The starting design is a 79-residue minibinder that lays its first strand and its helix against the bacterial UPF0225 protein PMI16_03187. All structures and effects described here come from computation, not experiment.

Target: MAGKPDKQTCPCGKGIYDVCCGRFISGATVPETAEQLMRSRYTAFSLREEAYLRSTWHPDTLPDEPITAESDVKWIGLDVIKHKHLKDNDRDTDEATVEFVARFKVGGRAHRLHEVSSFVRQPDAAGVARWYYVDGAFPDDE

Starting design: SNLYFTRVRQDGENLVLVLIDKDGNETHYRVRIEDGPDGTVIVYFLDDPERTPPARLRKGMSHFELFLALLRIVDRAFQ

Computed backbone of the complex, before any changes:
């Protein structure tokens, strides 16, 4: 995928790949918010960056099976609706949610994944605090 | 067929797979998911159980994986 034109738009829609999600996927820097992580994971799905998706998935919920095995899926857009960093007594916690709609195509048909994803921040093996994707829910939007 | 796009939403204890055609007409499949044995869940399509008998899926699927699984069940049953 990474034929890297010098001004490729980021699949997540928020800017130029290298300074938007590419810096996170390459490991040059660590996402500071759950929204940054969520956008980078969407971009990683679009680019089939399996290792990035696995390393940013909480170990308690990480699937055993490959994440990007569905070879006929094409991600075609992302809208982030709401980012909520959960608070306790007006202080930020290590928990957050991101509500989004991700659009994809399979077999020539479009689909909308509307999800509220849950994230936790905890140290990695080197002791660096990182956000991890935990799980999601389909919202009740009538 | 005239299918334009699909989505999934929550409706109480059920999920609803919504298929929308190019004219804006919606077809809804109500889906119930219950815990199953040995690390599985059981998926029930409530509106046409004869064409969509209960399916077993792995517990711990992401919402994207679950969405794809539901689509495949409907595609096999109705196309």
């Amino acid at each position: 995928m990474a034929g890297k034109p010098d001004k490729q738009t980021c699949p997540c829609g928020k800017g130029i790949y290298d300074v938007c999600c590419g810096r996170f996927i390459s490991g040059a820097t660590v996402p500071e918010t759950a929204e940054q992580l969520m956008r980078s994971r969407y971009t990683a799905f679009s680019l089939r960056e399996e290792a990035y998706l696995r390393s940013t998935w909480h170990p308690d919920t990480l699937p055993d099976e490959p994440i990007t095995a569905e070879s006929d899926v094409k991600w075609i857009g992302l809208d982030v609706i709401k980012h909520k960093h959960l608070k306790d007594n007006d202080r930020d916690t290590d928990e957050a949610t991101v509500e989004f709609v991700a659009r994809f195509k399979v077999g020539g048909r479009a689909h909308r994944l509307h999800e509220v994803s849950s994230f936790v921040r905890q140290p990695d093996a080197a002791g660096v605090a990182r956000w991890y994707y935990v799980d999601g829910a389909f919202p009740d939007d009538e | 067929s005239n299918l334009y796009f699909t989505r999934v939403r929550q409706d109480g204890e059920n999920l609803v797979l919504v298929l929308i055609d190019k004219d804006g007409n919606e077809t809804h499949y109500r889906v119930r998911i219950e815990d199953g044995p040995d690390g599985t869940v059981i998926v029930y399509f409530l509106d046409d159980p004869e064409r969509t008998p209960p399916a077993r899926l792995r517990k711990g699927m992401s919402h994207f994986e679950l969405f794809l699984a539901l689509l495949r069940i409907v595609d096999r049953a109705f196309q």

The binder's first strand pairs with the backbone of target Ala110 and Arg112, while binder Val8, Gln10 and Leu15 gather around target Phe138. The helix covers a hydrophobic patch around target Phe104, flanked by salt bridges. Each step makes one or two swaps in the parent sequence, the best binder so far.

What does tryptophan in place of Tyr4 do, where the strand only grazes target Ala110?

Result: Predicted affinity is about the same, and the parent sequence stays. Tryptophan also just brushes Ala110, apparently gaining nothing from its size.

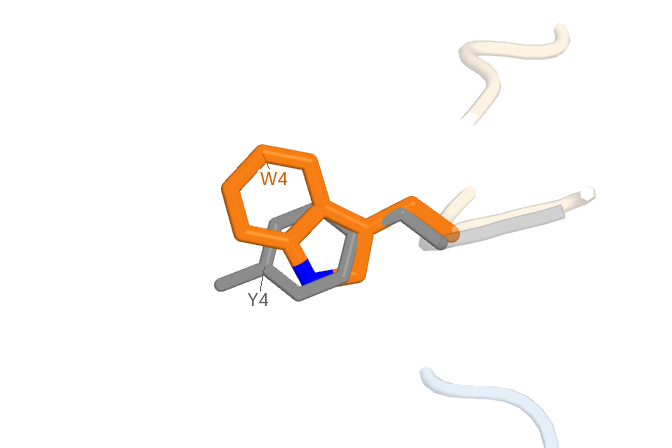
Tryptophan (orange) in place of Tyr4 (gray), with no target residue (blue in other close-ups) near enough to draw. The close-ups each come from a single predicted structure, whose polar contacts are dashed; only those that persist from model to model count as bonds in the text.

On the helix, His63 hydrogen-bonds to the backbone of target Gly136, and Phe67 rests on target Phe104, His111, Arg112 and Leu113. How does phenylalanine in place of His63 fare alongside valine in place of Phe67?

Result: Computed binding goes down, and both swaps are dropped. Phe63 lacks the hydrogen bond, Val67 reaches only target Leu113, and the binder shifts. Either loss could be responsible.

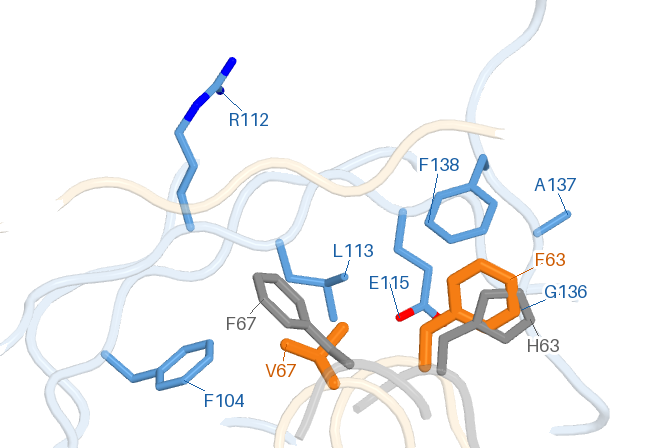
Phenylalanine in place of His63 and valine in place of Phe67, near target Phe104, Leu113 and Gly136.

What about tryptophan in place of Phe67 alone, on that same patch?

Result: It comes out behind in the prediction. The larger ring meets target Phe138 instead, suggesting that it does not fit where phenylalanine sits.

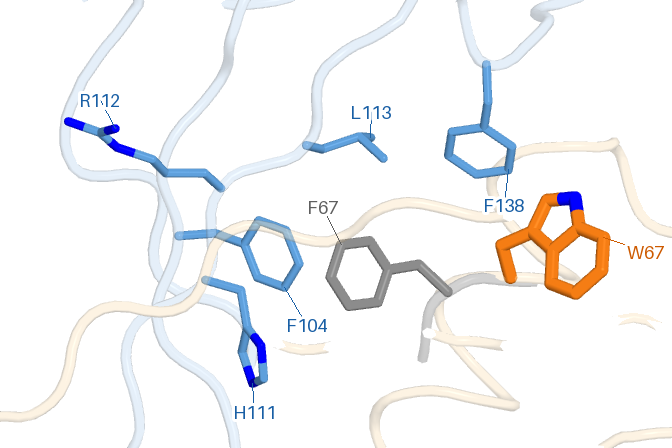
Tryptophan in place of Phe67, with target Phe104, His111, Leu113 and Phe138.

Leu3, in the binder's opening loop, leans on target Arg109. What follows from tyrosine in place of Leu3?

Result: Predicted affinity is higher, and the swap is kept. Tyrosine still lies against Arg109 and adds a hydrogen bond to it, probably suiting this polar partner better.

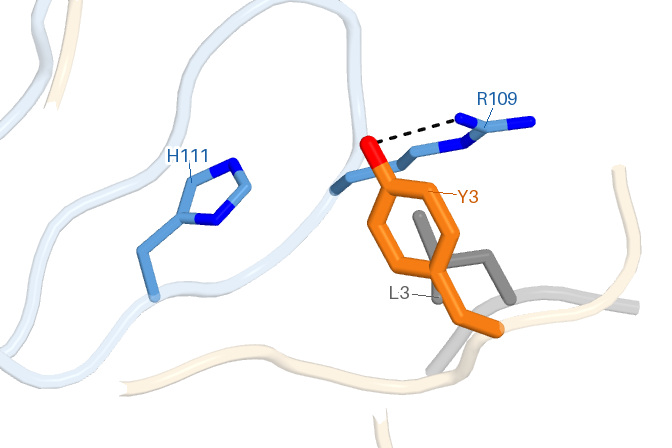
Tyrosine in place of Leu3, beside target Arg109 and His111.

How does valine in place of Phe5 compare, given that this strand residue touches target Ala110 and Arg112?

Result: Computed binding goes up, and Val5 joins the parent sequence. Its backbone hydrogen-bonds to target His111, and binder Tyr4 settles against target Arg109 and His111, although binder Thr6 loses some hydrogen bonding. Removing the ring may let the strand reseat.

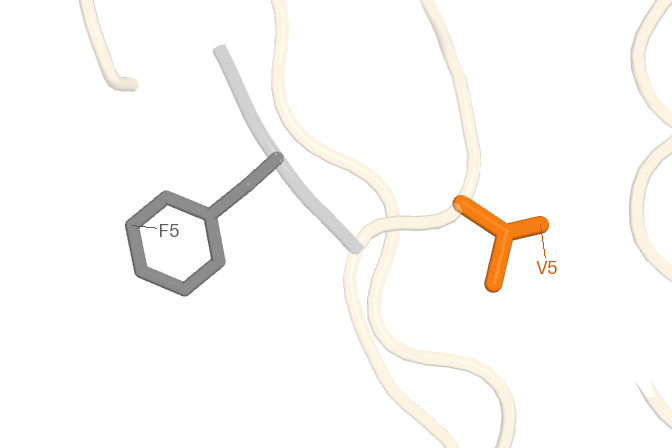
Valine in place of Phe5, with the old binder overlaid on the new pose.

Tyr4 now touches target Arg109 and His111, and Arg9, farther along the strand, touches target Glu142. What happens with phenylalanine in place of Tyr4 and proline in place of Arg9?

Result: Predicted affinity is far lower. The binder shifts, losing backbone hydrogen bonds to target His111 and Arg112. Proline is a plausible cause because it distorts strands, but neither swap is tested alone.

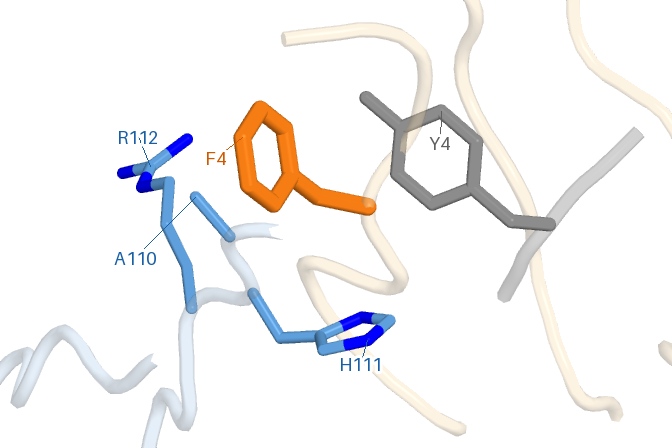
Phenylalanine in place of Tyr4, the old binder overlaid on the new pose, near target Ala110, His111 and Arg112.

Helix residue Asp75 forms a salt bridge with target Arg109. What is the effect of asparagine in place of Asp75?

Result: The variant comes out behind in the prediction. Asparagine, similar in size but neutral, holds no lasting target contact, so the charge appears to matter.

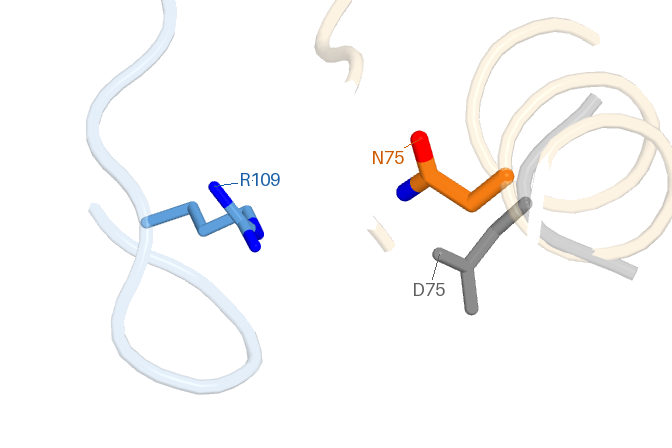
Asparagine in place of Asp75, with target Arg109.

Val5 bonds to target His111 through its backbone. What does glycine in place of Val5 do?

Result: Computed binding holds about level, and valine stays. Glycine only skims the target, but binder Tyr3 and Thr6 gain backbone hydrogen bonds, which may offset the lost contacts.

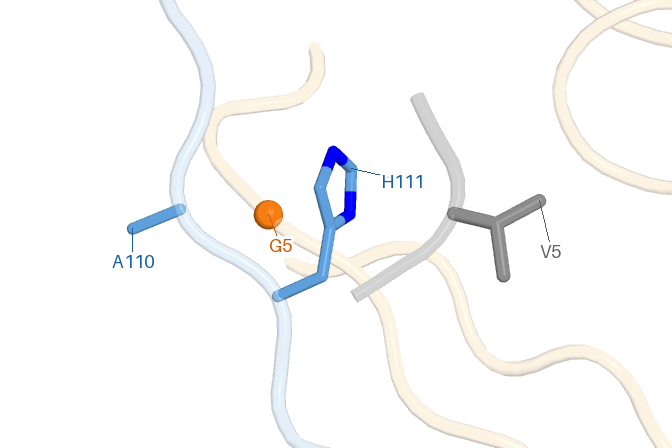
Glycine in place of Val5, the old binder overlaid on the new pose, by target Ala110 and His111.

Tyr4 lies against target Arg109 and His111, whereas helix residue Leu66 has no consistent target partner. How do phenylalanine in place of Tyr4 and alanine in place of Leu66 perform?

Result: Predicted affinity is lower, and neither is kept. Phe4 retains only target Arg109, and Ala66 makes no lasting contact. The missing hydroxyl or looser packing inside the binder could be the cause.

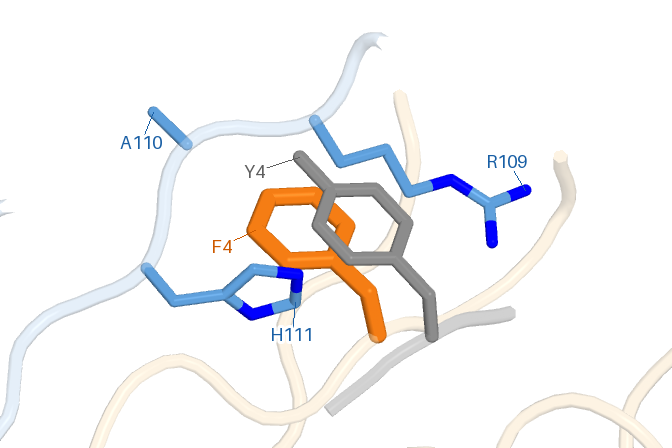
Phenylalanine in place of Tyr4, with target Arg109, Ala110 and His111.

Thr6 pairs with the backbone of target Arg112, and His63 sits against target Glu115 and Gly136 through Phe138. What comes of serine in place of Thr6 with glutamate in place of His63?

Result: The pair comes out ahead in the prediction and is carried forward. Ser6 keeps the pairing, while Glu63 loses the hydrogen bond to target Gly136 and puts a negative charge near target Glu115. Binder Phe64 gains contact with target Leu113, but the contacts do not clearly explain the improvement.

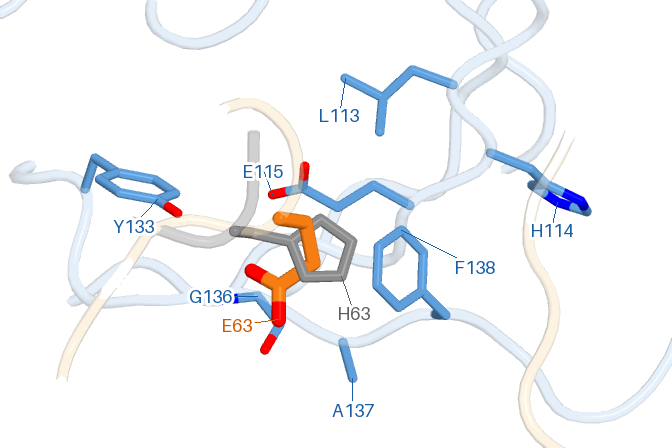
Glutamate in place of His63, among target Glu115, Gly136, Ala137 and Phe138.

On the second strand, Leu15 presses against target Phe138. How does glutamate in place of Leu15 fare?

Result: Computed binding goes down sharply. Glutamate still touches Phe138, so the likely cost is burying a charge against a nonpolar ring.

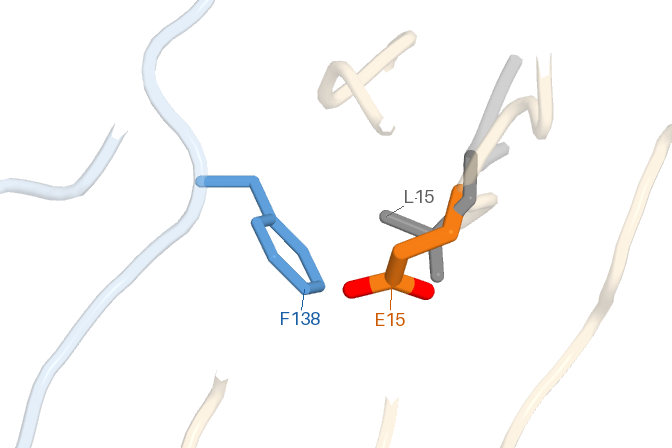
Glutamate in place of Leu15, next to target Phe138.

Glu63 sits close to the like charge of target Glu115. What does threonine in place of Glu63 do?

Result: Predicted affinity barely moves, and glutamate remains. Threonine hydrogen-bonds to Glu115, but contacts lost elsewhere may cancel any benefit.

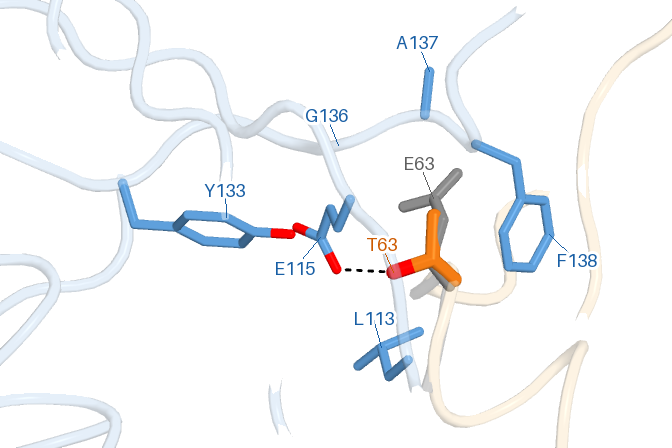
Threonine in place of Glu63, near target Glu115 and Phe138.

And glutamine in place of Glu63, beside that same target glutamate?

Result: The prediction is roughly a tie, leaving the parent sequence unchanged. Glutamine covers the same target residues, suggesting that charge matters little here.

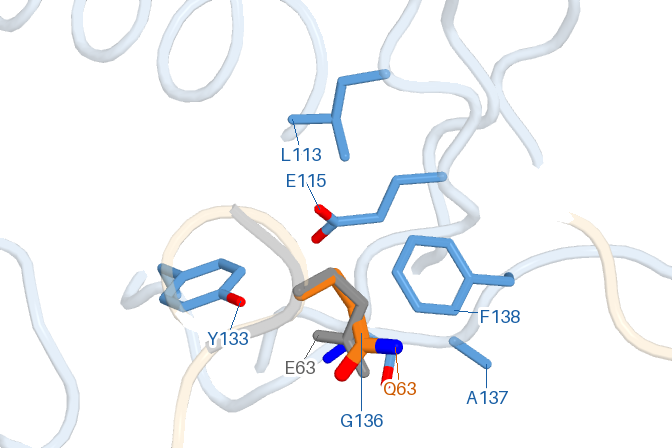
Glutamine in place of Glu63, near target Glu115 and Phe138.

Leu66 now lightly brushes target Phe138. What happens with methionine in place of Leu66?

Result: Computed binding is essentially unchanged, so leucine stays. Methionine makes equally faint contact and probably serves as a comparable hydrophobic filler.

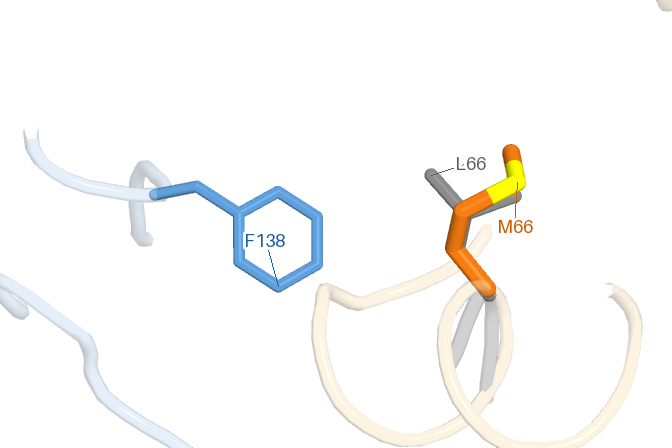
Methionine in place of Leu66, with target Phe138.

Tyr4 rests on target Arg109 and His111, and the Val5 backbone bonds to that histidine. How do valine in place of Tyr4 and glycine in place of Val5 compare?

Result: Predicted affinity is higher, and both enter the parent sequence. Val4 pairs backbone to backbone with target Ala110, and binder Tyr3 gains hydrogen bonds and packing with target Arg109. Glycine alone makes little difference in an earlier parent sequence, so the gain probably comes from Val4 or the combination.

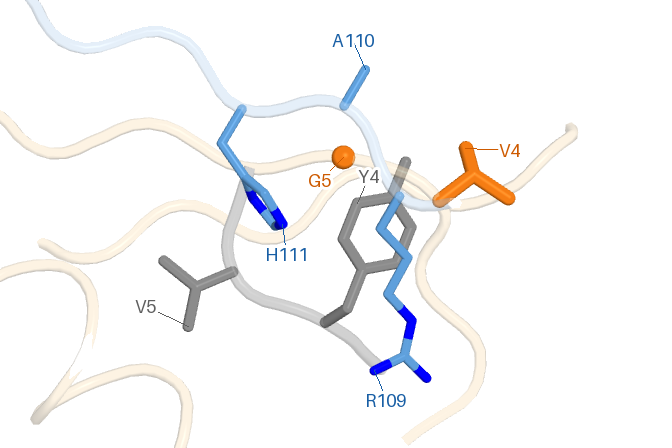
Valine in place of Tyr4 and glycine in place of Val5, the old binder overlaid on the new pose, with target Arg109, Ala110 and His111.

Strand residue Val8 touches target Phe138. What does isoleucine in place of Val8 do?

Result: Predicted affinity is similar, and valine is retained. Isoleucine meets the same ring, its extra carbon seemingly adding little.

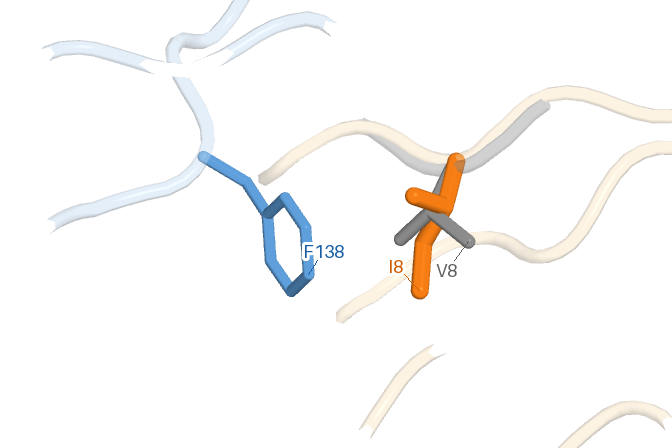
Isoleucine in place of Val8, beside target Phe138.

The best design overall carries Tyr3, Val4, Gly5, Ser6 and Glu63, and comes out far ahead of the start in the prediction, with a confidently modelled interface.

Its sequence: SNYVGSRVRQDGENLVLVLIDKDGNETHYRVRIEDGPDGTVIVYFLDDPERTPPARLRKGMSEFELFLALLRIVDRAFQ

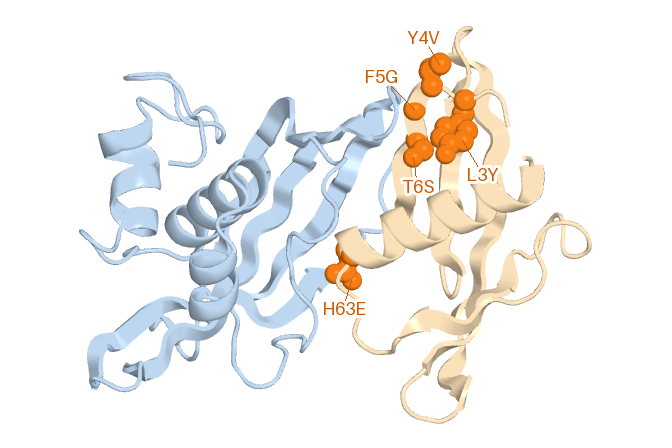
The final complex, with the target pale blue, the binder pale orange and side chains that differ from the start as orange spheres.

Against this target, the predictions favor a binder strand that pairs with the backbone of target Ala110 and Arg112, with compact residues at binder positions 4 to 6. Target Arg109 is best served by tyrosine at binder position 3 and a negative charge at 75. Target Phe138 suits aliphatic side chains at binder positions 8 and 15.

On the helix, the favored design covers target Phe104 with Phe67 and the untested Phe64 and Leu68, while position 63 accepts glutamate, glutamine or threonine. The predictions disfavor glutamate at 15, tryptophan at 67 and asparagine at 75. Proline at 9, phenylalanine at 4 or 63, alanine at 66 and valine at 67 also warrant caution, though each is tested only in a pair.